Mutating a minibinder against guanylate kinase

The target was guanylate kinase from Bacillota.

Target sequence: MKKGKFVIISGPSGVGKDTICDELVKKGVGRYSVSMTTRKKRSNEIEGISYFFVSKEEFKRHIEEDYFLEYAMYNGNYYGTPNEFIKETTNNGDNVIAVLEMNGAINAKKIFSNAITIFIMPPSFDELERRLRGRKSEDDNIISERLNIAKEEIKCKDKYDYIVINNTVDEAVLEIKNIINNC

Starting binder sequence: SEAERLEELAKEQGKRLEEAFREESKRMRLLRVEPRPDGRLLVAYRDRDGIIRFYNVYPEDIEEFIENIFRR

Computed backbone of the complex, before any changes:
């Protein structure tokens, strides 16, 4: 049985990571990694699909068991990426898709031999700047800071297994599908 | 003892992490560095967005970990 891949998507803010990932899932290329959270489930959310909803006591027990690839706390609630979800899903032959930052991607490759990391590039710096400035609700100082952060992130692109340029979402998705099929 | 060795390693790497966070940003703050029984260090820090992030990091990877936090 061919094991699925753990496909890790990274890239600068504004490059279209979430749009690419949404399209990958829509086209059946893979499934999103389902996080575990201590936040209360909302009425429009579905257990085991939106999140795995657990108590703080259960989450902390999972921390002690080294259950998470990574975990975080925001606004009094924990969020974690369960190793078991990734393992079970890929063992069943399905790909798992996640957006992680560089330290998460590096950790994932140490834990999962089937992990591949993909850095999404804009077509040019000028295009990234144009896309960020098109969100006219943000201050010029905030946009300049984001562009500086993006420059630093792009300097590290060669630490990733693959680099994919987002000219169009459809082209990027096709390239990622081909990467998954040929590795 | 092994526990004493792990505690000393956590203190040593903790100082490197503290120096890096002090140098780089008022918006990011190191919160905790603790040894794990398997030889990794639990590193907790508050990022620029106010999210508290938790990583288990091998001591030999601490320098790369610092580079990754502050270079993106």
């Amino acid at each position: 049985m061919k094991k699925g891949k753990f496909v890790i998507i990274s890239g600068p803010s504004g490059v279209g990571k979430d749009t690419i990932c949404d399209e990958l899932v829509k086209k059946g290329v893979g499934r999103y990694s389902v996080s575990m959270t201590t936040r209360k489930k909302r009425s429009n959310e579905i257990e085991g699909i939106s999140y795995f909803f657990v108590s703080k006591e259960e989450f902390k027990r999972h921390i002690e068991e080294d259950y998470f690839l990574e975990y975080a706390m925001y606004n009094g609630n924990y969020y974690g990426t369960p190793n078991e979800f990734i393992k079970e899903t890929t063992n069943n032959g399905d790909n798992v898709i996640a957006v992680l930052e560089m330290n998460g991607a590096i950790n994932a490759k140490k834990i999962f031999s089937n992990a591949i990391t993909i850095f999404i590039m804009p077509p040019s710096f000028d295009e990234l700047e144009r896309r960020l400035r098109g969100r006219k609700s943000e201050d010029d100082n905030i946009i300049s800071e984001r562009l500086n952060i993006a420059k630093e992130e792009i300097k590290c692109k060669d630490k990733y297994d693959y680099i994919v340029i987002n000219n169009t979402v459809d082209e990027a998705v096709l390239e990622i599908k081909n990467i998954i099929n040929n590795c | 003892s092994e526990a004493e060795r792990l505690e000393e390693l956590a203190k040593e790497q903790g100082k490197r992490l503290e120096e890096a966070f002090r140098e780089e940003s008022k918006r990011m703050r190191l919160l905790r560095v603790e040894p794990r029984p398997d030889g990794r260090l639990l590193v907790a820090y508050r990022d620029r967005d106010g999210i508290i992030r938790f990583y288990n990091v091998y001591p030999e990877d601490i320098e790369e970990f610092i580079e990754n936090i502050f270079r993106r």

All structures and effects on binding were computed rather than measured.

1. The I62L variant was predicted to perform better against the target than the starting design. Neither side chain, in the binder's second helix, held a lasting target contact, so the benefit was presumably indirect. Binder Arg48 gained a salt bridge to target Glu145, and the binder's Phe65 backbone a hydrogen bond to target Asn103. Target Lys159 lost its hydrogen bond with binder Asn68 and came near the like-charged binder Arg71. This design became the running best.

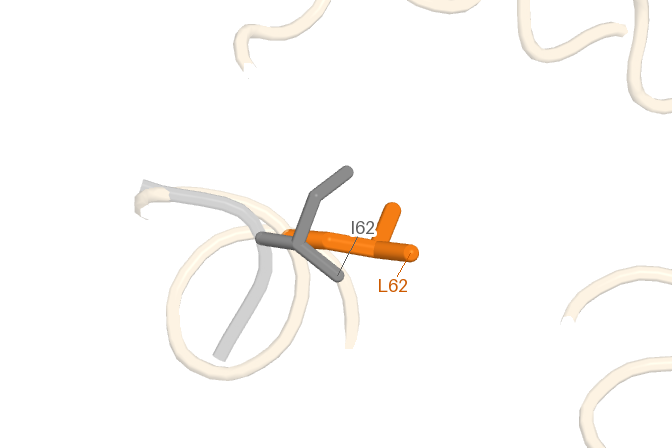
I62L is shown with the old side chain gray and the new one orange; target residues, otherwise blue, are too distant to appear. Dashes in these pictures mark polar contacts in a single prediction; the discussion ignores those that don't recur across predictions.

2. R48F/I52V probably made no difference to binding, according to the calculations. At binder loop position 48, phenylalanine traded the salt bridge for broader packing against target Ile142, Glu145, Arg146 and Ile149, perhaps an even exchange. In the binder's third strand, Val52 preserved the packing and backbone hydrogen bond with target Met73. Neither mutation was kept.

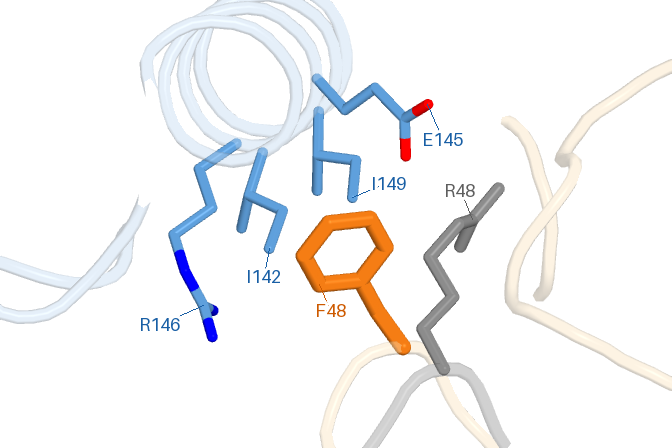
R48F is shown with target Ile142, Glu145, Arg146 and Ile149.

3. With the running best as the baseline, N56P/Y58F raised predicted affinity. Asn56, in the binder's third strand, had only grazed target Asp66, whereas Pro56 formed a backbone hydrogen bond to target Asn107. In the following loop, Phe58 rested against target Lys110, where tyrosine had held no lasting contact. Binder Arg36 replaced Arg40 as the salt-bridge partner of target Asp66 and hydrogen-bonded to the target backbone at Ile63 and Glu64, while binder Arg48 lost its contacts. Both mutations were carried forward.

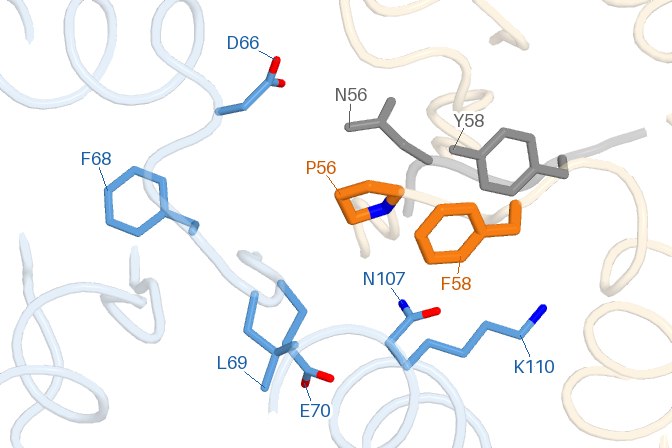
N56P/Y58F is shown with target residues including Asp66, Asn107 and Lys110.

4. Our calculations indicated that R53L strongly disfavored complex formation. Arg53, in the binder's third strand, had only brushed target Tyr71 and Ala72, yet the variant could not be placed reliably on the target. Such light contacts did not explain the loss, and arginine was retained.

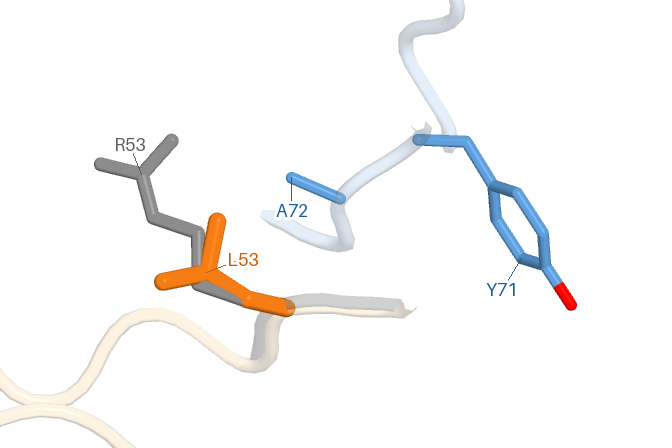
R53L is shown with target Tyr71 and Ala72.

5. When G14S/P56I was made, predicted binding went down sharply. Position 14, in the binder's first helix, stayed out of contact, and Ile56 kept the backbone hydrogen bond to target Asn107. Binder Arg36 lost its bond to target Ile63, while binder Arg40 again paired with target Asp66. Proline's rigidity may have mattered, but the mutations' effects could not be separated. Both were discarded.

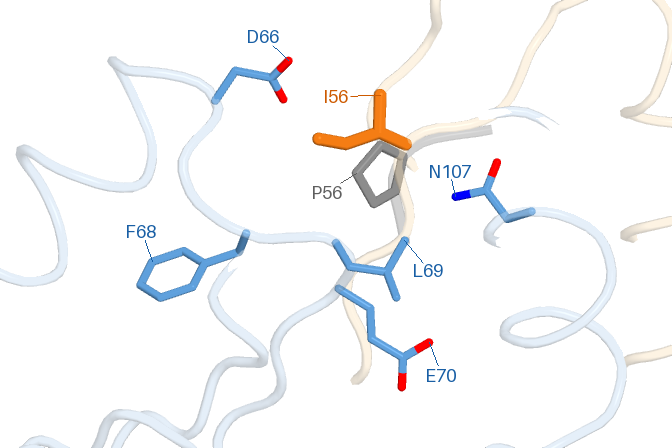
P56I is shown with target Asp66, Phe68, Leu69, Glu70 and Asn107.

6. Variant V57I was modelled as a severely compromised binder. Both valine and isoleucine, in the binder's third strand, made only glancing contact with target Asn107, and binder Leu42 gained packing against target Tyr71. The contacts did not explain why one added methylene cost so much. Valine stayed.

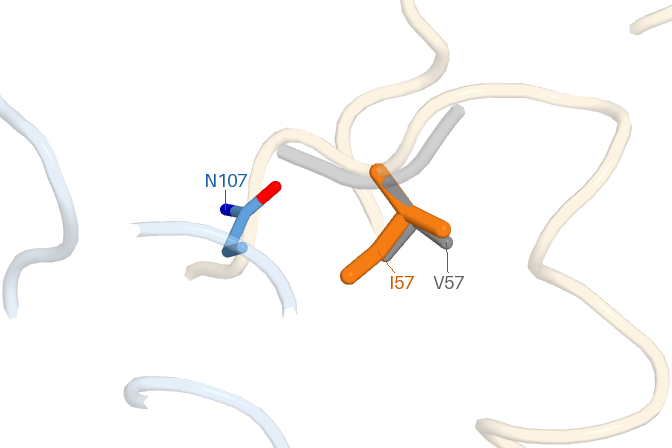
V57I is shown with target Asn107.

7. Against the target, the E64L variant was predicted to perform worse than the running best. Leucine, in the binder's second helix, still lay against target Ile106 but could not replace glutamate's salt bridge to target Lys159. That charge pair apparently outweighed new packing between binder Phe58 and target Ile111, and the mutation was dropped.

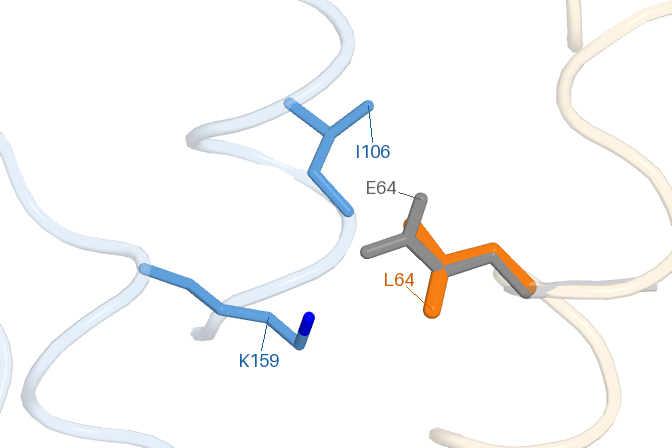
E64L is shown with target Ile106 and Lys159.

8. N68M probably impaired binding, and by a large computed margin. Asn68, in the binder's second helix, had nestled against target Met102 and Asn103 and hydrogen-bonded to the latter. Methionine extended the packing to target Ile106 and Lys159 but gave up that bond. Binder Phe65 also lost its bond to target Asn103, binder Glu60 its bridge to target Lys110, and binder Phe54 its contact with target Tyr78. New polar links from binder Tyr45 to target Asn103 and binder Arg53 to target Glu101 did not compensate. The site seemed to suit a compact polar side chain, and asparagine remained.

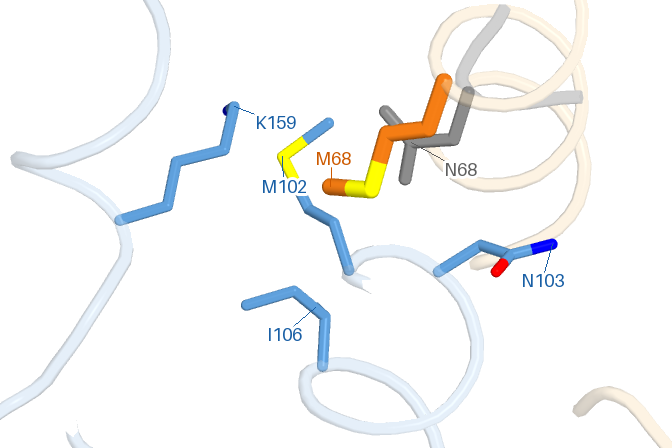
N68M is shown with target Met102, Asn103, Ile106 and Lys159.

9. Relative to the running best, I51T/Y55N greatly lowered predicted affinity. In the binder's third strand, Thr51 only skimmed target Tyr74, against which isoleucine had packed. Asn55 hydrogen-bonded to target Glu70 but lacked tyrosine's packing against target Glu70 and Asn103. The binder shifted, losing contacts with target Tyr78, Ile106 and Glu153. Bulk at one or both positions probably helped seat the strand, and neither mutation was kept.

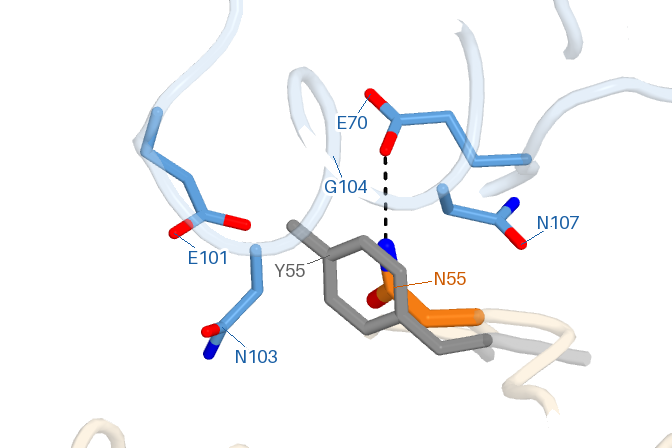
Y55N is shown with target residues including Glu70 and Asn103.

10. The calculations indicated that R36H/R53F strongly disfavored association with the target. His36, in the binder's first strand, hydrogen-bonded to target Asp66 but lacked arginine's salt bridge and its reach to the target backbone. Binder Arg40 took over the bridge, binder Phe53 leaned against target Ala72, and binder Arg72 lost packing with target Glu101. Either mutation could have been responsible, and both were rejected.

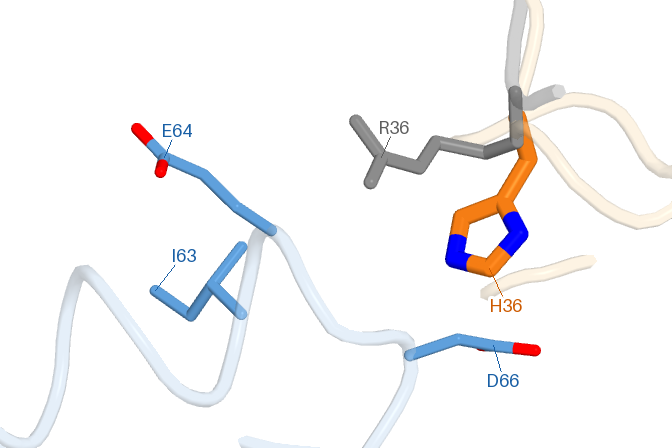
R36H is shown with target Ile63, Glu64 and Asp66.

11. When I69A was made, predicted binding stayed put. Both side chains, in the binder's second helix, lay only at the fringe of target Asn103, suggesting that bulk here contributed little. The running best was unchanged.

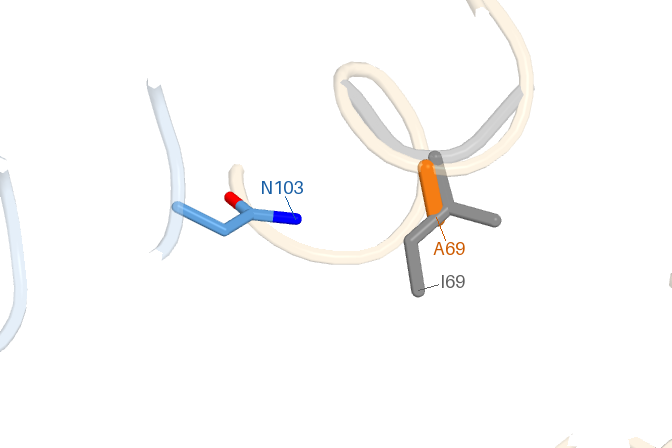
I69A is shown with target Asn103.

12. Variant P56N behaved in the predictions as a compromised binder. This reversion left binder Phe58 in place and so isolated the proline's contribution. The backbone hydrogen bond to target Asn107 survived, but binder Arg36 lost its links to target Ile63, Glu64 and Asp66, with binder Arg40 resuming the salt bridge. Since both designs that replaced Pro56 disturbed Arg36, proline may have supported that network by constraining the strand. It was retained.

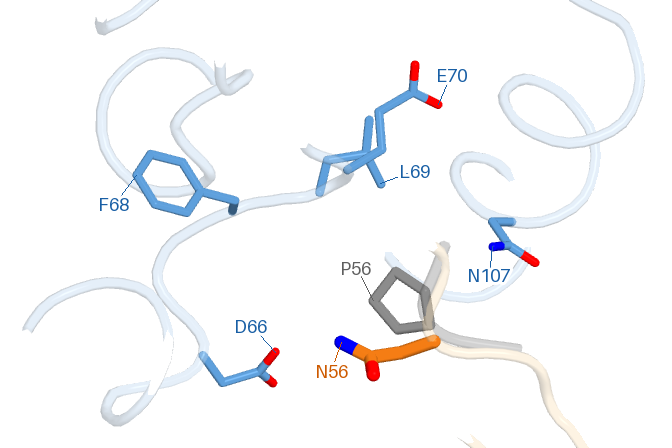
P56N is shown with target Asp66, Phe68, Leu69, Glu70 and Asn107.

13. The E60Q/F65D variant was predicted to perform far worse than the running best. In the binder's second helix, neutral Gln60 lost the salt bridge to target Lys110. Asp65 merely brushed that lysine, surrendering phenylalanine's packing against target Asn103 and Asn107 and its backbone bond to Asn103. Binder Pro56 and Asn68 also lost hydrogen bonds. Putting a charge in a packed site was plausibly costly, although its effect was not isolated. Both mutations were dropped.

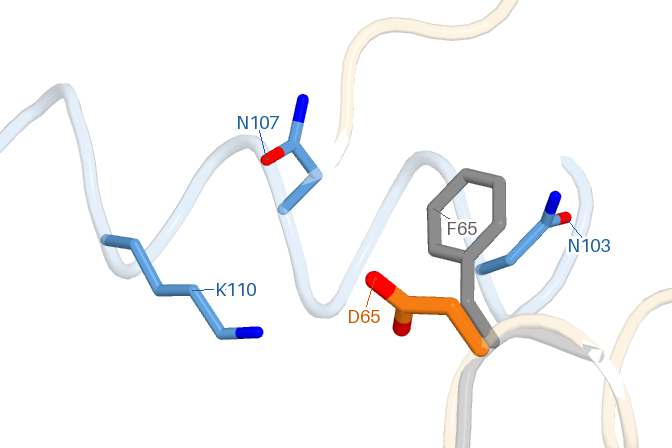
F65D is shown with target Asn103, Asn107 and Lys110.

14. R36Y probably impaired binding severely, as judged by the modelling, which found no reliable placement for the variant. Binder Arg36 had engaged target Asp66 and the target backbone at Ile63 and Glu64. Tyrosine, like histidine earlier, presumably lacked the flexible reach and full positive charge for this role. Arginine stayed.

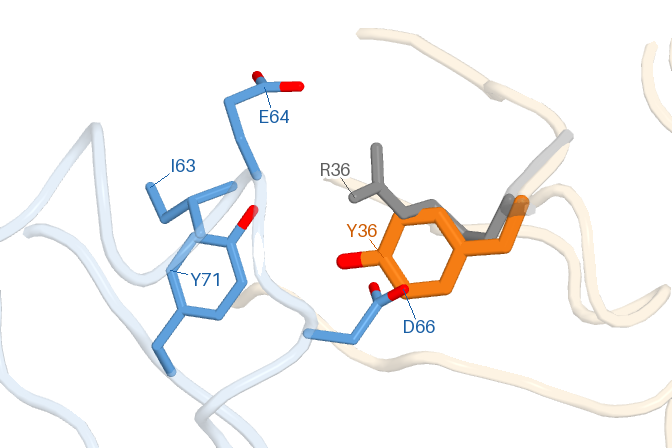
R36Y, laid onto the earlier design's pose, is shown with target Ile63, Glu64, Asp66 and Tyr71.

15. With the running best as the baseline, D38K/F65T lowered predicted affinity steeply. Lys38, in a binder loop, removed a like-charge pairing with target Asp66 but formed no lasting contact. Binder Thr65 kept the contacts with target Asn103 but no longer reached target Asn107. Despite gains elsewhere, packing was lost between binder Phe54 and target Tyr78, and between binder Asn68 and target Asn103. The result again suggested, without proving, a need for the aromatic ring. Neither mutation was kept.

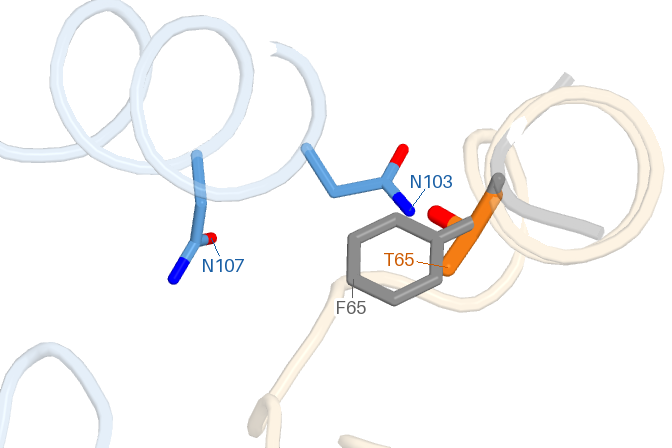
F65T is shown with target Asn103 and Asn107.

16. Our calculations indicated that R27K/L42W strongly disfavored complex formation, and no dependable bound structure emerged. Arg27, in a binder loop, had formed a salt bridge with target Glu145, while Leu42, in the binder's second strand, had lightly met target Tyr71. Tryptophan may have crowded the interface, or lysine may have weakened the bridge. Both mutations were discarded.

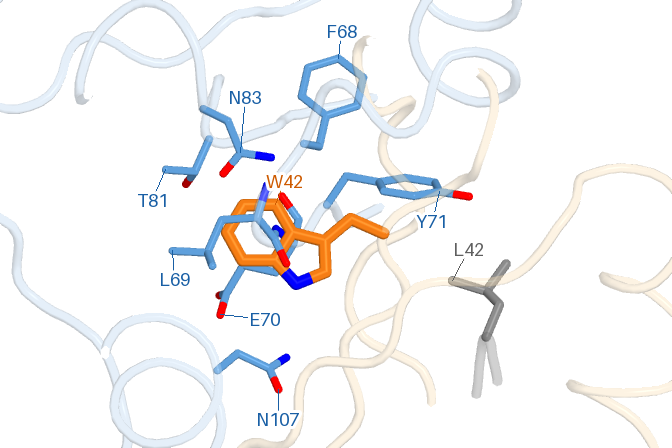
L42W, laid onto the earlier design's pose, is shown with target residues including Phe68, Leu69, Glu70 and Tyr71.

The best overall was design 3, carrying N56P/Y58F/I62L, which was predicted to bind far better than the starting design.

Final binder sequence: SEAERLEELAKEQGKRLEEAFREESKRMRLLRVEPRPDGRLLVAYRDRDGIIRFYPVFPEDLEEFIENIFRR

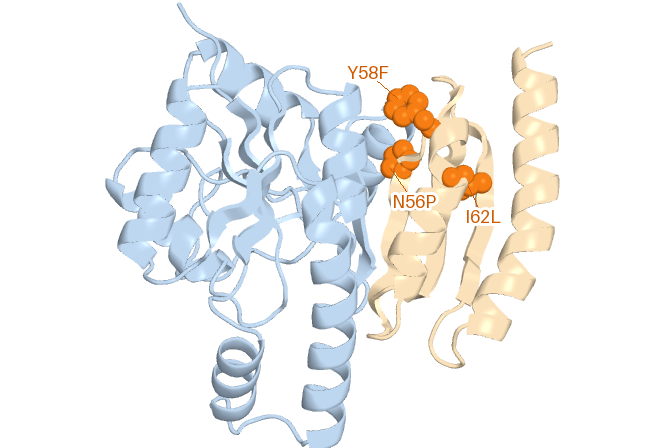
The final complex is shown with the target pale blue, the binder pale orange and the side chains changed by N56P/Y58F/I62L as orange spheres.

The predictions favored a binder whose third strand paired, through the backbone at positions 52 and 54, with target Met73 and Tyr71. Hydrophobic or aromatic side chains at binder positions 51, 52, 54 and 55 supplied the packing, with proline preferred at 56. Along the binder's second helix, they favored leucine at 62, glutamate at 64 for target Lys159, and a compact hydrogen-bonding asparagine at 68 and probably an aromatic ring at 65, both facing target Asn103. Binder Phe58, Glu60 and Asp61 complemented target Lys110, while a long, cationic arginine at binder position 36 suited target Asp66 and the nearby backbone.

The predictions argued against trading the polar bonds at binder positions 64 and 68 for hydrophobic contact, and against aromatic replacements for Arg36. Less certainly, they disfavored shrinking the binder's side chains at 51, 55 and 65 or enlarging Leu42. Binder Arg53 and Val57 were also best left alone, since sparse contact with the target did not always mean that a position was free to change.